Student: I'm looking at a minibinder of 89 residues against a calponin-homology (CH) domain-containing protein from Euteleostomi, possibly just one domain of it. These are the two chains.

Target sequence: MTQEEEWDRDLLLDPAWEKQQRKTFTAWCNSHLRKAGTQIENIEEDFRNGLKLMLLLEVISGERLPKPDRGKMRFHKIANVNKALDYIASKGVKLVSIGAEEIVDGNVKMTLGMIWTIILRFAIQDISVEGNSNATMLNS

Starting design: DEEEEEEEEEIRLLIELIRRLIARLRREGAVMDEPFEDLIDTVILNADRTIARREGTLFVPEDIEVSKLDRDEIIRELERRLRRLERVQ

In silico complex, binder last:
């Protein structure tokens, strides 16, 4: 069956799946990016230069990434996306088949797959940080 | 092969995330703010996609509005998907 092939292409290219995934992932990204005073509007377009992607990772992790390159050339954008991907890898997360060039080119499938990986890894960490909120409750 | 092993790892992470969400929802004082609701929406959507692919069925996304469900309803929805994910793991 096409759905059990080694690729999830049919499910990712299904218009209803893609529409819903874009909507929910965009909302999740913006729930964090708003803390830094920004947002995205088109998920596969607004992560292409790597800047908001690096910012998203900084917001959700509470850590700083290397300074982004502000150049406008394709290789500057690739360098910035690679800084984000390298950070994700430094947390022990393997990004299968996702390269910086695919993100810079605005590939929807690769961009959504990357965001899903970020959600999986960092949402678990976020719930652990929620446990620290108990100390705040006790301060009153 | 290697893609399948990586998919199995993704499923293990998804299962762990669902378990943590359920545990948080069961704790008193759990906050249901917009980022948390958005997270649950994304988790349910991707769980349903993964289950459909592993079972060989057609994925038809339904728009579950987590904001309209109470805590117990959300827990039941997550537990249902957890059991199915464990079966296809």
């Amino acid at each position: 069956m096409t759905q059990e092939e080694e690729w999830d292409r049919d499910l990712l290219l299904d218009p209803a799946w893609e529409k819903q995934q874009r909507k929910t992932f965009t909302a999740w990204c913006n729930s964090h990016l708003r803390k830094a005073g920004t947002q995205i509007e088109n998920i596969e377009e607004d992560f292409r230069n790597g800047l908001k992607l690096m910012l998203l990772l900084e917001v959700i992790s509470g850590e700083r990434l290397p300074k982004p390159d502000r150049g406008k050339m394709r290789f500057h954008k690739i360098a910035n996306v690679n800084k984000a991907l390298d950070y994700i890898a430094s947390k022990g997360v393997k990004l299968v088949s996702i390269g910086a060039e695919e993100i810079v080119d605005g590939n929807v499938k690769m961009t959504l797959g990357m965001i899903w990986t970020i959600i999986l890894r960092f949402a678990i960490q976020d719930i652990s940080v929620e446990g620290n909120s108990n100390a705040t409750m006790l301060n009153s | 092969d290697e893609e399948e092993e990586e998919e199995e790892e993704e499923i293990r992470l998804l299962i762990e995330l669902i378990r943590r969400l359920i545990a948080r929802l069961r704790r008193e004082g759990a906050v249901m703010d917009e980022p948390f609701e958005d997270l649950i929406d994304t988790v349910i959507l991707n769980a349903d996609r993964t289950i459909a692919r592993r079972e060989g069925t057609l994925f038809v996304p339904e728009d579950i509005e987590v904001s309209k469900l109470d805590r117990d309803e959300i827990i039941r929805e997550l537990e249902r998907r957890l059991r199915r994910l464990e079966r296809v793991q």

How does the starting design sit on the target?

Tutor: Two binder helices do most of the work. On helix 1, L13, L14, L17 and L21 form a greasy stripe against the target's W116, L120, A123, I124 and I127. E10 hydrogen-bonds to the target's W116, and R20 to the backbone of its I124. On helix 2, E34 forms a salt bridge with the target's R34, L39 packs on its A123, and T42, L45, N46 and R49 run along its T24, F25, W17 and Q20. From the loop beyond, F59 also reaches the target's W17. Keep in mind that the structures are modelled, and every verdict on binding is a prediction drawn from a computed interface, not a measurement.

Student: Then the starting design is our first baseline. R49 and R53 sit near the end of helix 2. Does R49F + R53N tend to improve or spoil binding to the target?

Tutor: It seems to do neither; predicted binding is about the same, so the baseline stays. R49 packs on the target's L11 and W17, and R53 on L11. F49 keeps W17 but loses L11, and N53 has no lasting contact. The modelled pose also moves, and E10 loses its hydrogen bond to the target's W116. An aromatic ring can plausibly replace arginine's long chain against a tryptophan.

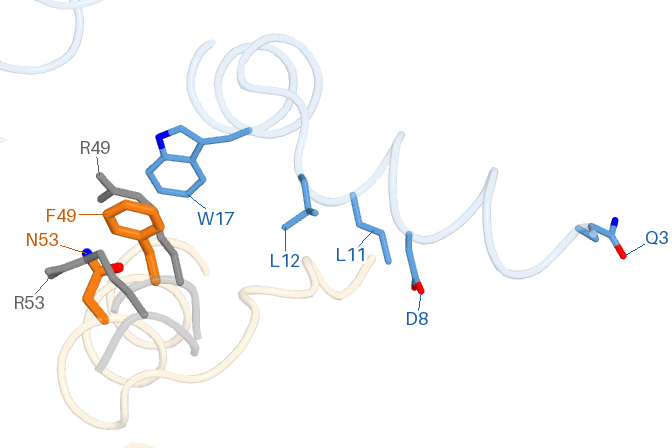
Close-up of R49F + R53N near the target's L11 and W17, with old side chains in gray, new ones in orange and target residues in blue. Only one of the repeated predictions is pictured each time, with dashes for its possible hydrogen bonds; the discussion ignores those that don't recur across predictions.

Student: G56 is in the loop after helix 2. Does G56N give the target a stronger partner than the baseline?

Tutor: No, an equivalent one is predicted, and the baseline is unchanged. Neither G56 nor N56 holds a steady contact with the target. The modelled pose shifts, and elsewhere R27 gains a salt bridge with the target's E130 while N46 gains a hydrogen bond to its Q21. Those gains don't show up as stronger predicted binding.

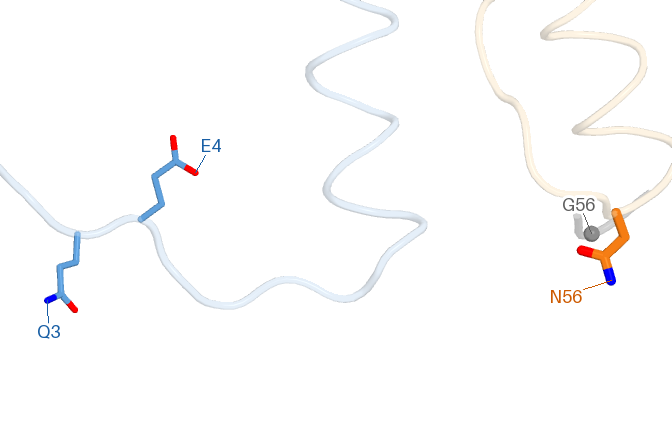
Close-up of G56N, with the target's Q3 and E4 drawn.

Student: Next door in the same loop is T57. Would you expect T57H to destabilise the binder–target complex?

Tutor: No, its predicted stability likely stays the same, and the baseline stands. Neither the threonine nor the histidine makes a steady contact with the target, though the modelled pose moves. A side chain that touches nothing has little direct means of helping or hurting.

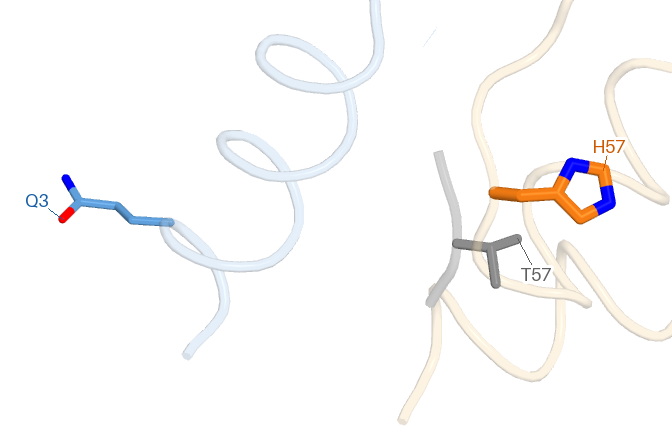
Close-up of T57H, with the target's Q3 drawn.

Student: L39 is in the middle of helix 2, and L58 is in the loop. How would you rate L39E + L58V as a modification to the binder's binding?

Tutor: Harmful, most likely, and by a large margin, so it is not kept. L39 packs on the target's A123; E39 only grazes W28, A123 and I127. V58 picks up the target's L12, but L21 loses I127 as the pose shifts. A negative charge probably suits that greasy patch poorly, though the pair doesn't tell us how much of the loss belongs to L58V.

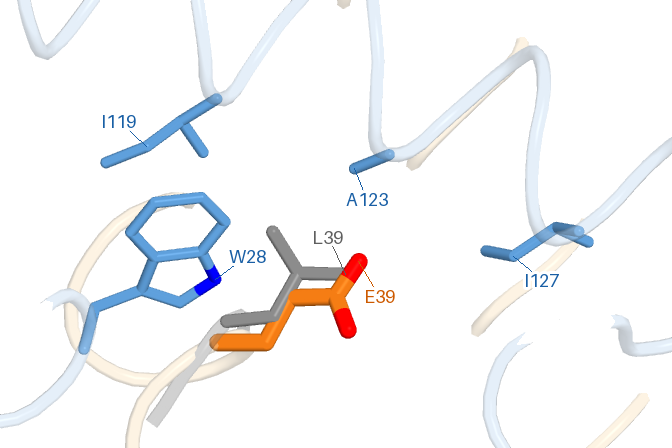
Close-up of L39E beside the target's W28, I119, A123 and I127.

Student: N46 is two turns further along helix 2. Does N46D tend to improve or spoil binding?

Tutor: It tends to spoil it, and the predicted loss is large; the baseline keeps N46. The asparagine packs on the target's W17 and W116, while D46 has only a faint touch on W116. With the shifted pose, E10 and L14 also lose W116, and L17 loses A123. Aspartate is about the size of asparagine, so the likely culprit is its negative charge among aromatic rings.

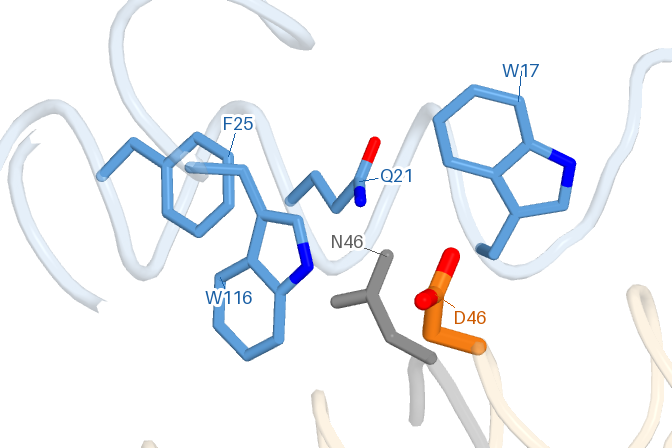
Close-up of N46D among the target's W17, Q21, F25 and W116.

Student: R24 is near the end of helix 1, and R49 is the helix 2 position we met earlier. Does R24F + R49H give the target a stronger partner than the baseline?

Tutor: Yes, a stronger partner is predicted, and this variant becomes the new baseline. R24 has no steady contact, whereas F24 lightly touches the target's I127. H49 keeps the packing on W17 that R49 had, but gives up L11. Swapping a charged side chain for a greasy one near I127 may help, but the two mutations arrive together, so neither can claim the credit.

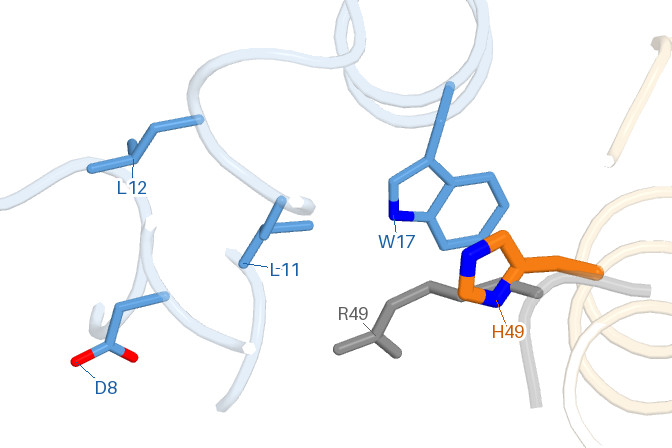
Close-up of R49H, with the target's D8, L11, L12 and W17 drawn.

Student: With F24 and H49 in place, take E34, at the start of helix 2. Would you expect E34R to destabilise the complex?

Tutor: No, predicted stability likely stays the same, and the baseline is kept. In this baseline E34 only lightly touches the target's R34, and the new arginine has no steady contact at all. Two positive charges would normally repel, but the attraction being given up looks weak here, which may be why little changes.

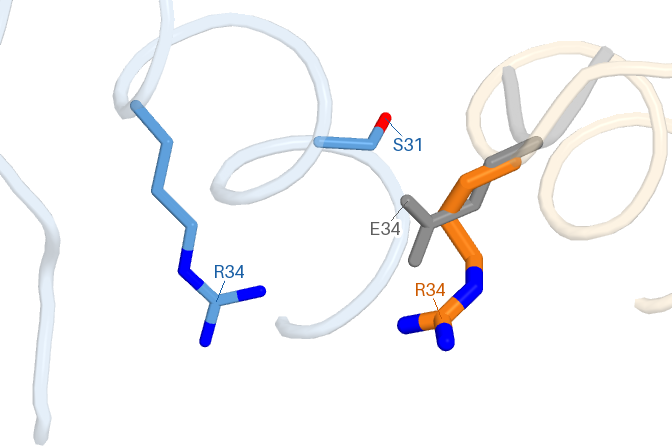
Close-up of E34R, with the target's S31 and R34 drawn.

Student: L45 sits just before N46 on helix 2. How would you rate L45I?

Tutor: Neutral, most likely, so L45 remains. Leucine packs on the target's W17, Q20, Q21 and T24, and I45 keeps all of these except Q21. E10's hydrogen bond to W116 disappears as well, without a visible penalty in the prediction. Isoleucine is as greasy as leucine and much the same size, which probably explains the tie.

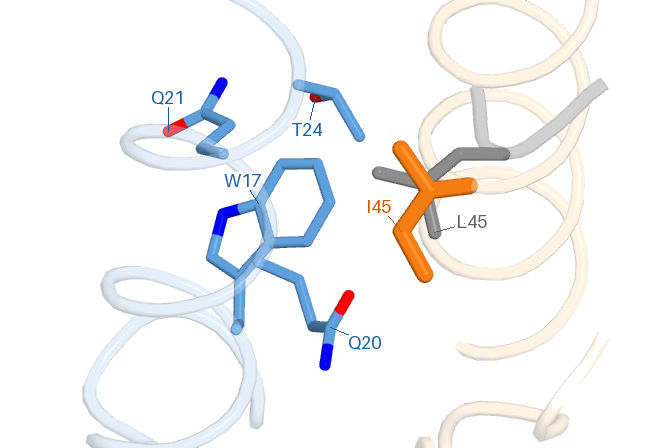
Close-up of L45I against the target's W17, Q20, Q21 and T24.

Student: You keep mentioning E10, near the start of helix 1. Does E10D tend to improve or spoil binding?

Tutor: It seems to do neither; the two are predicted to bind about equally well, and the baseline keeps E10. Glutamate hydrogen-bonds to and packs on the target's W116. The shorter aspartate loses both contacts and packs on L120 instead. That fits what we have already seen: variants can lose this hydrogen bond without a predicted cost.

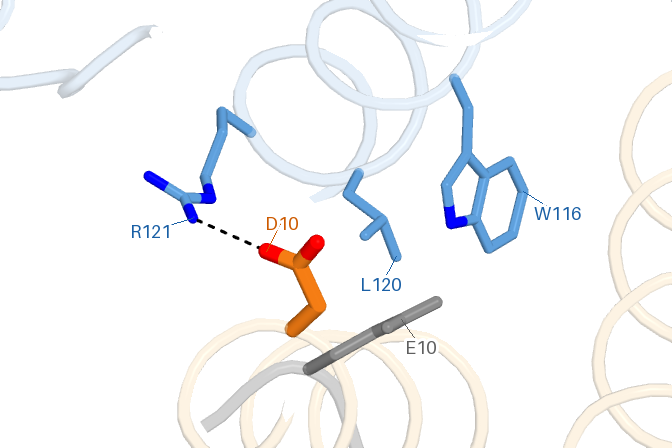
Close-up of E10D, with the target's W116, L120 and R121 drawn.

Student: Back to position 46, this time with a greasy side chain. Does N46L give the target a stronger partner than the baseline?

Tutor: No, a weaker one is predicted, so N46 stays. What's striking is that L46 touches more: N46 packs only on the target's W116 in this baseline, while L46 reaches W17, F25 and W116. Against that, E10 loses its hydrogen bond to W116, and T42 trades W116 for T24. We've seen the E10 bond vanish harmlessly, so the contacts don't really explain the loss.

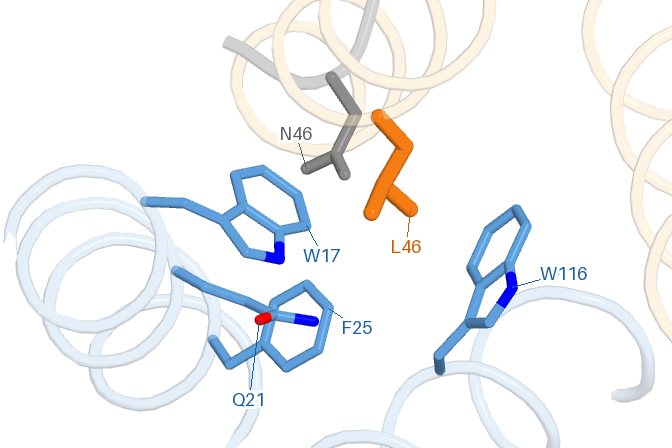
Close-up of N46L among the target's W17, Q21, F25 and W116.

Student: L17 is mid-helix 1, and R27 is in the loop that follows. Would you expect L17V + R27Q to destabilise the complex?

Tutor: No, stability is predicted to stay about the same, and the pair isn't adopted. L17 packs on the target's A123 and I124; V17 packs on L120 and I124. R27 brushes V129, G131 and N132, and Q27 brushes E130 and N132. Valine is smaller but still greasy, so it plausibly serves at 17, although a joint result could hide two small opposing effects.

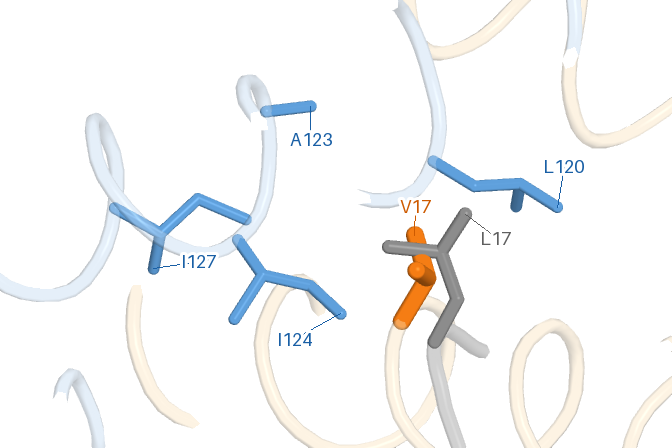
Close-up of L17V beside the target's L120, A123, I124 and I127.

Student: L39 again, but with a gentler swap. How would you rate L39I?

Tutor: Harmful, most likely, though the predicted loss is smaller than with L39E + L58V. The baseline keeps its leucine. Both side chains pack on the target's W28 and A123, and F24 even gains I127. The contact list therefore gives no reason for the drop. It does show, with no second mutation to confuse matters, that this position is sensitive even to leucine's close relative.

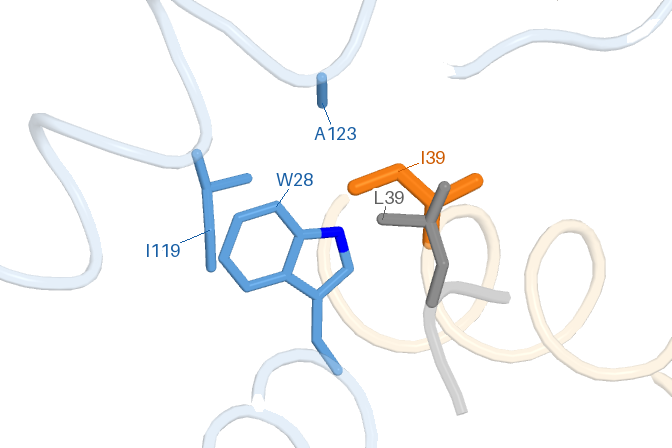
Close-up of L39I beside the target's W28, I119 and A123.

Student: R20 is on helix 1, facing the target's I124. Does R20H tend to improve or spoil binding?

Tutor: Neither, it seems; predicted binding is about the same and R20 is retained. Arginine packs on the target's I124 and I127, and the shorter histidine holds only I124. The pose shifts, with E10 swapping its hydrogen bond to W116 for packing on L120. Keeping I124 may be enough here.

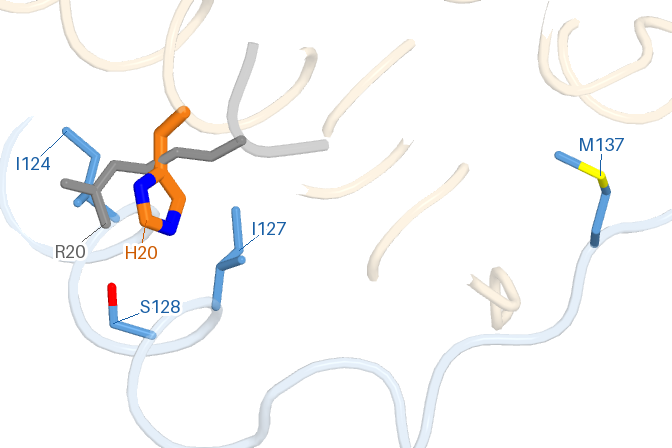
Close-up of R20H, with the target's I124, I127, S128 and M137 drawn.

Student: What about methionine at 46? Does N46M give the target a stronger partner than the baseline?

Tutor: Yes, a much stronger one is predicted, and N46M joins the baseline. N46 packs on the target's W116 alone; M46 adds W17 and F25. Greasy methionine plausibly suits that aromatic cluster better than polar asparagine. Yet L46 touches the same three residues and is predicted to do worse than N46, so neither greasiness nor the contact list is the whole story.

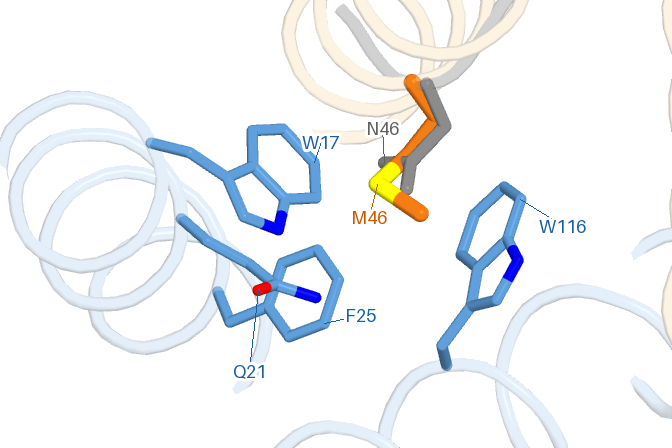
Close-up of N46M among the target's W17, Q21, F25 and W116.

Student: So the baseline now carries F24, H49 and M46. Would you expect L39V + L58M to destabilise the complex?

Tutor: Yes, the complex is likely destabilised, and heavily, so neither mutation is kept. L39 packs on the target's W28 and A123, but V39 only skims W28. In the loop, L58's light touch on the target's L13 becomes packing on its R9. Valine is smaller than leucine and probably fills the space by A123 less well, but L58M could share the blame.

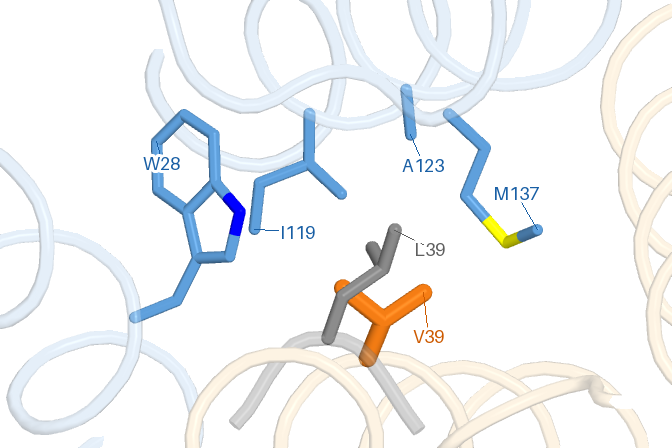
Close-up of L39V, with the target's W28, I119, A123 and M137 drawn.

Student: D33 and P35 flank E34 where helix 2 begins. How would you rate D33E + P35K?

Tutor: Neutral, most likely, and the baseline goes on unchanged. Position 33 has no steady contact before or after. P35 packs on the target's S31, whereas the binder's new K35 ends up near the target's own K35, a pairing of like charges. F24 gains I127 and L13 loses I124. The expected repulsion is apparently weak or offset, but the contacts can't say which.

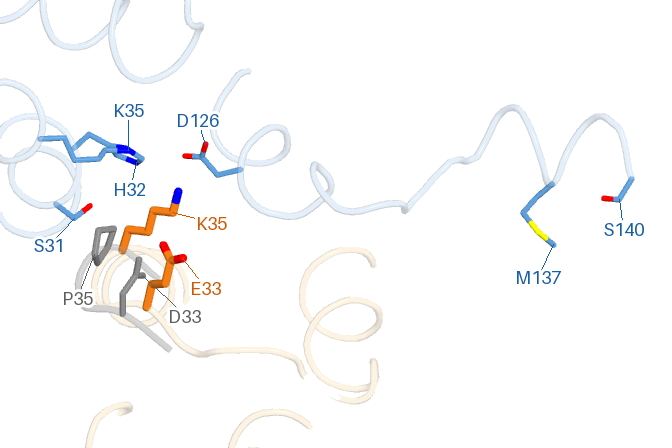
Close-up of D33E + P35K, with the target's S31, H32 and K35 among the residues drawn.

Student: E62 is in the loop beyond F59. Does E62R tend to improve or spoil binding?

Tutor: It seems to do neither, so E62 stays in the baseline. The mutation reverses the charge, but neither side chain has a steady contact with the target. With no partner nearby, even a charge reversal is predicted to matter little.

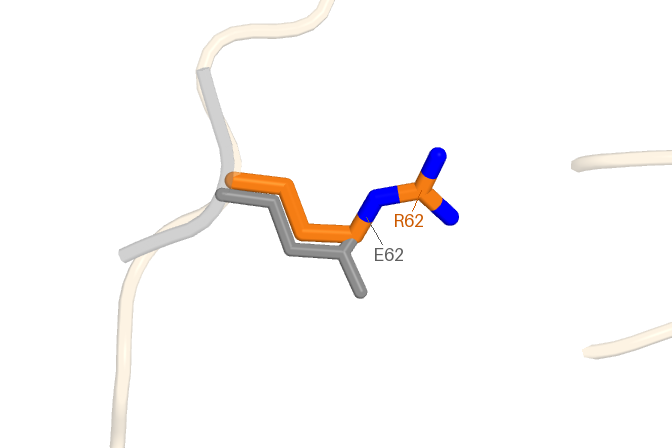
Close-up of E62R, with no target residue close enough to be drawn.

Student: And P61, just before it? Does P61V give the target a stronger partner than the baseline?

Tutor: No, an equivalent one is predicted, and P61 is kept. The proline makes no steady contact, while V61 packs on the target's Q20. One greasy contact with a polar side chain at the rim probably adds little.

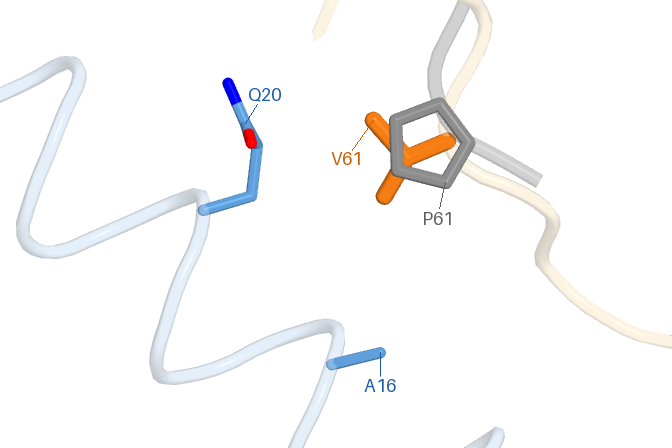
Close-up of P61V beside the target's A16 and Q20.

Student: Position 46 once more, now starting from methionine. Would you expect M46V to destabilise the complex?

Tutor: No, the complex is likely stabilised further, and V46 enters the baseline. M46 packs on the target's W17, F25 and W116, and V46 gives up W17. Around it, L17 gains L120, R20 trades I124 for S128, and T42 trades W116 for W28. Valine is smaller and still greasy, so it may let its neighbours settle better, but that is only an inference.

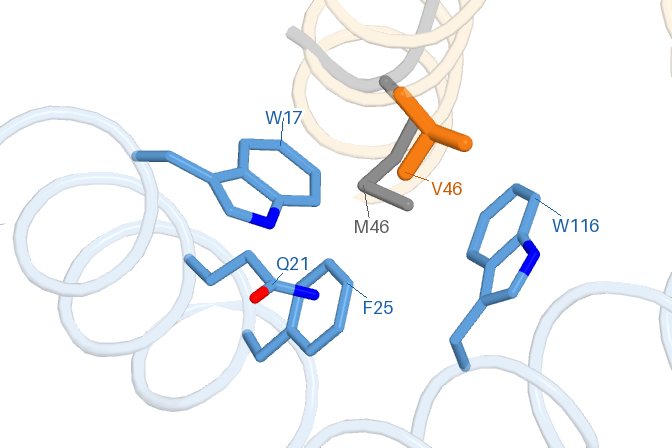
Close-up of M46V among the target's W17, Q21, F25 and W116.

Student: Which design is the overall best, then?

Tutor: This last baseline, which differs from the starting design by R24F, R49H and N46V and is predicted to bind far more strongly.

Final design: DEEEEEEEEEIRLLIELIRRLIAFLRREGAVMDEPFEDLIDTVILVADHTIARREGTLFVPEDIEVSKLDRDEIIRELERRLRRLERVQ

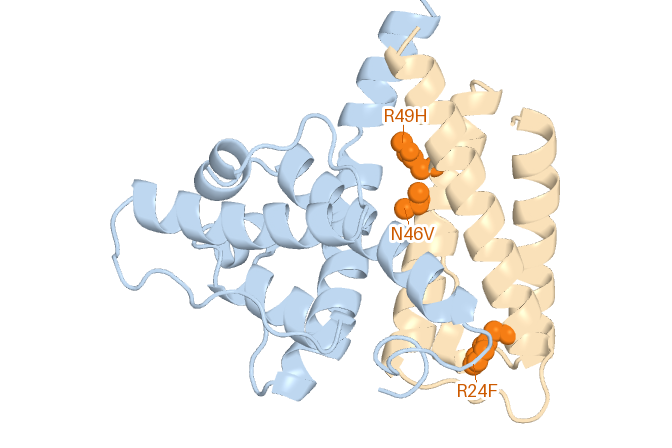
The whole final complex, with the target in pale blue, the binder in pale orange and the changed side chains as orange spheres.

Student: What does this target want from a binder?

Tutor: The predictions favor a greasy stripe on helix 1, with L13, L14, L17 and L21 against the target's W116, L120, A123, I124 and I127. Valine seems acceptable at 17. R20 adds hydrogen bonds to the target's I124 backbone and S128 in the final model, though histidine is predicted to do about as well.

On helix 2, keep leucine at 39. Every replacement tried there is predicted to hurt, and L39I does so alone. At 45, leucine or isoleucine serves. Position 46 faces the target's F25 and W116 and wants an uncharged, greasy side chain of the right shape: valine is favored over methionine, methionine over asparagine, and leucine falls below asparagine. Avoid aspartate there.

An aromatic ring at 49 suits the target's W17, and a greasy one at 24 can reach its L138, but the gain from R24F + R49H can't be divided between them. Polar contacts at the edge matter less: changing E10 or E34 is predicted to cost little, as are the swaps tried at 56, 57, 61 and 62. So spend your effort on the greasy centre, keep acids out of it, and don't judge a mutation by how many residues it touches.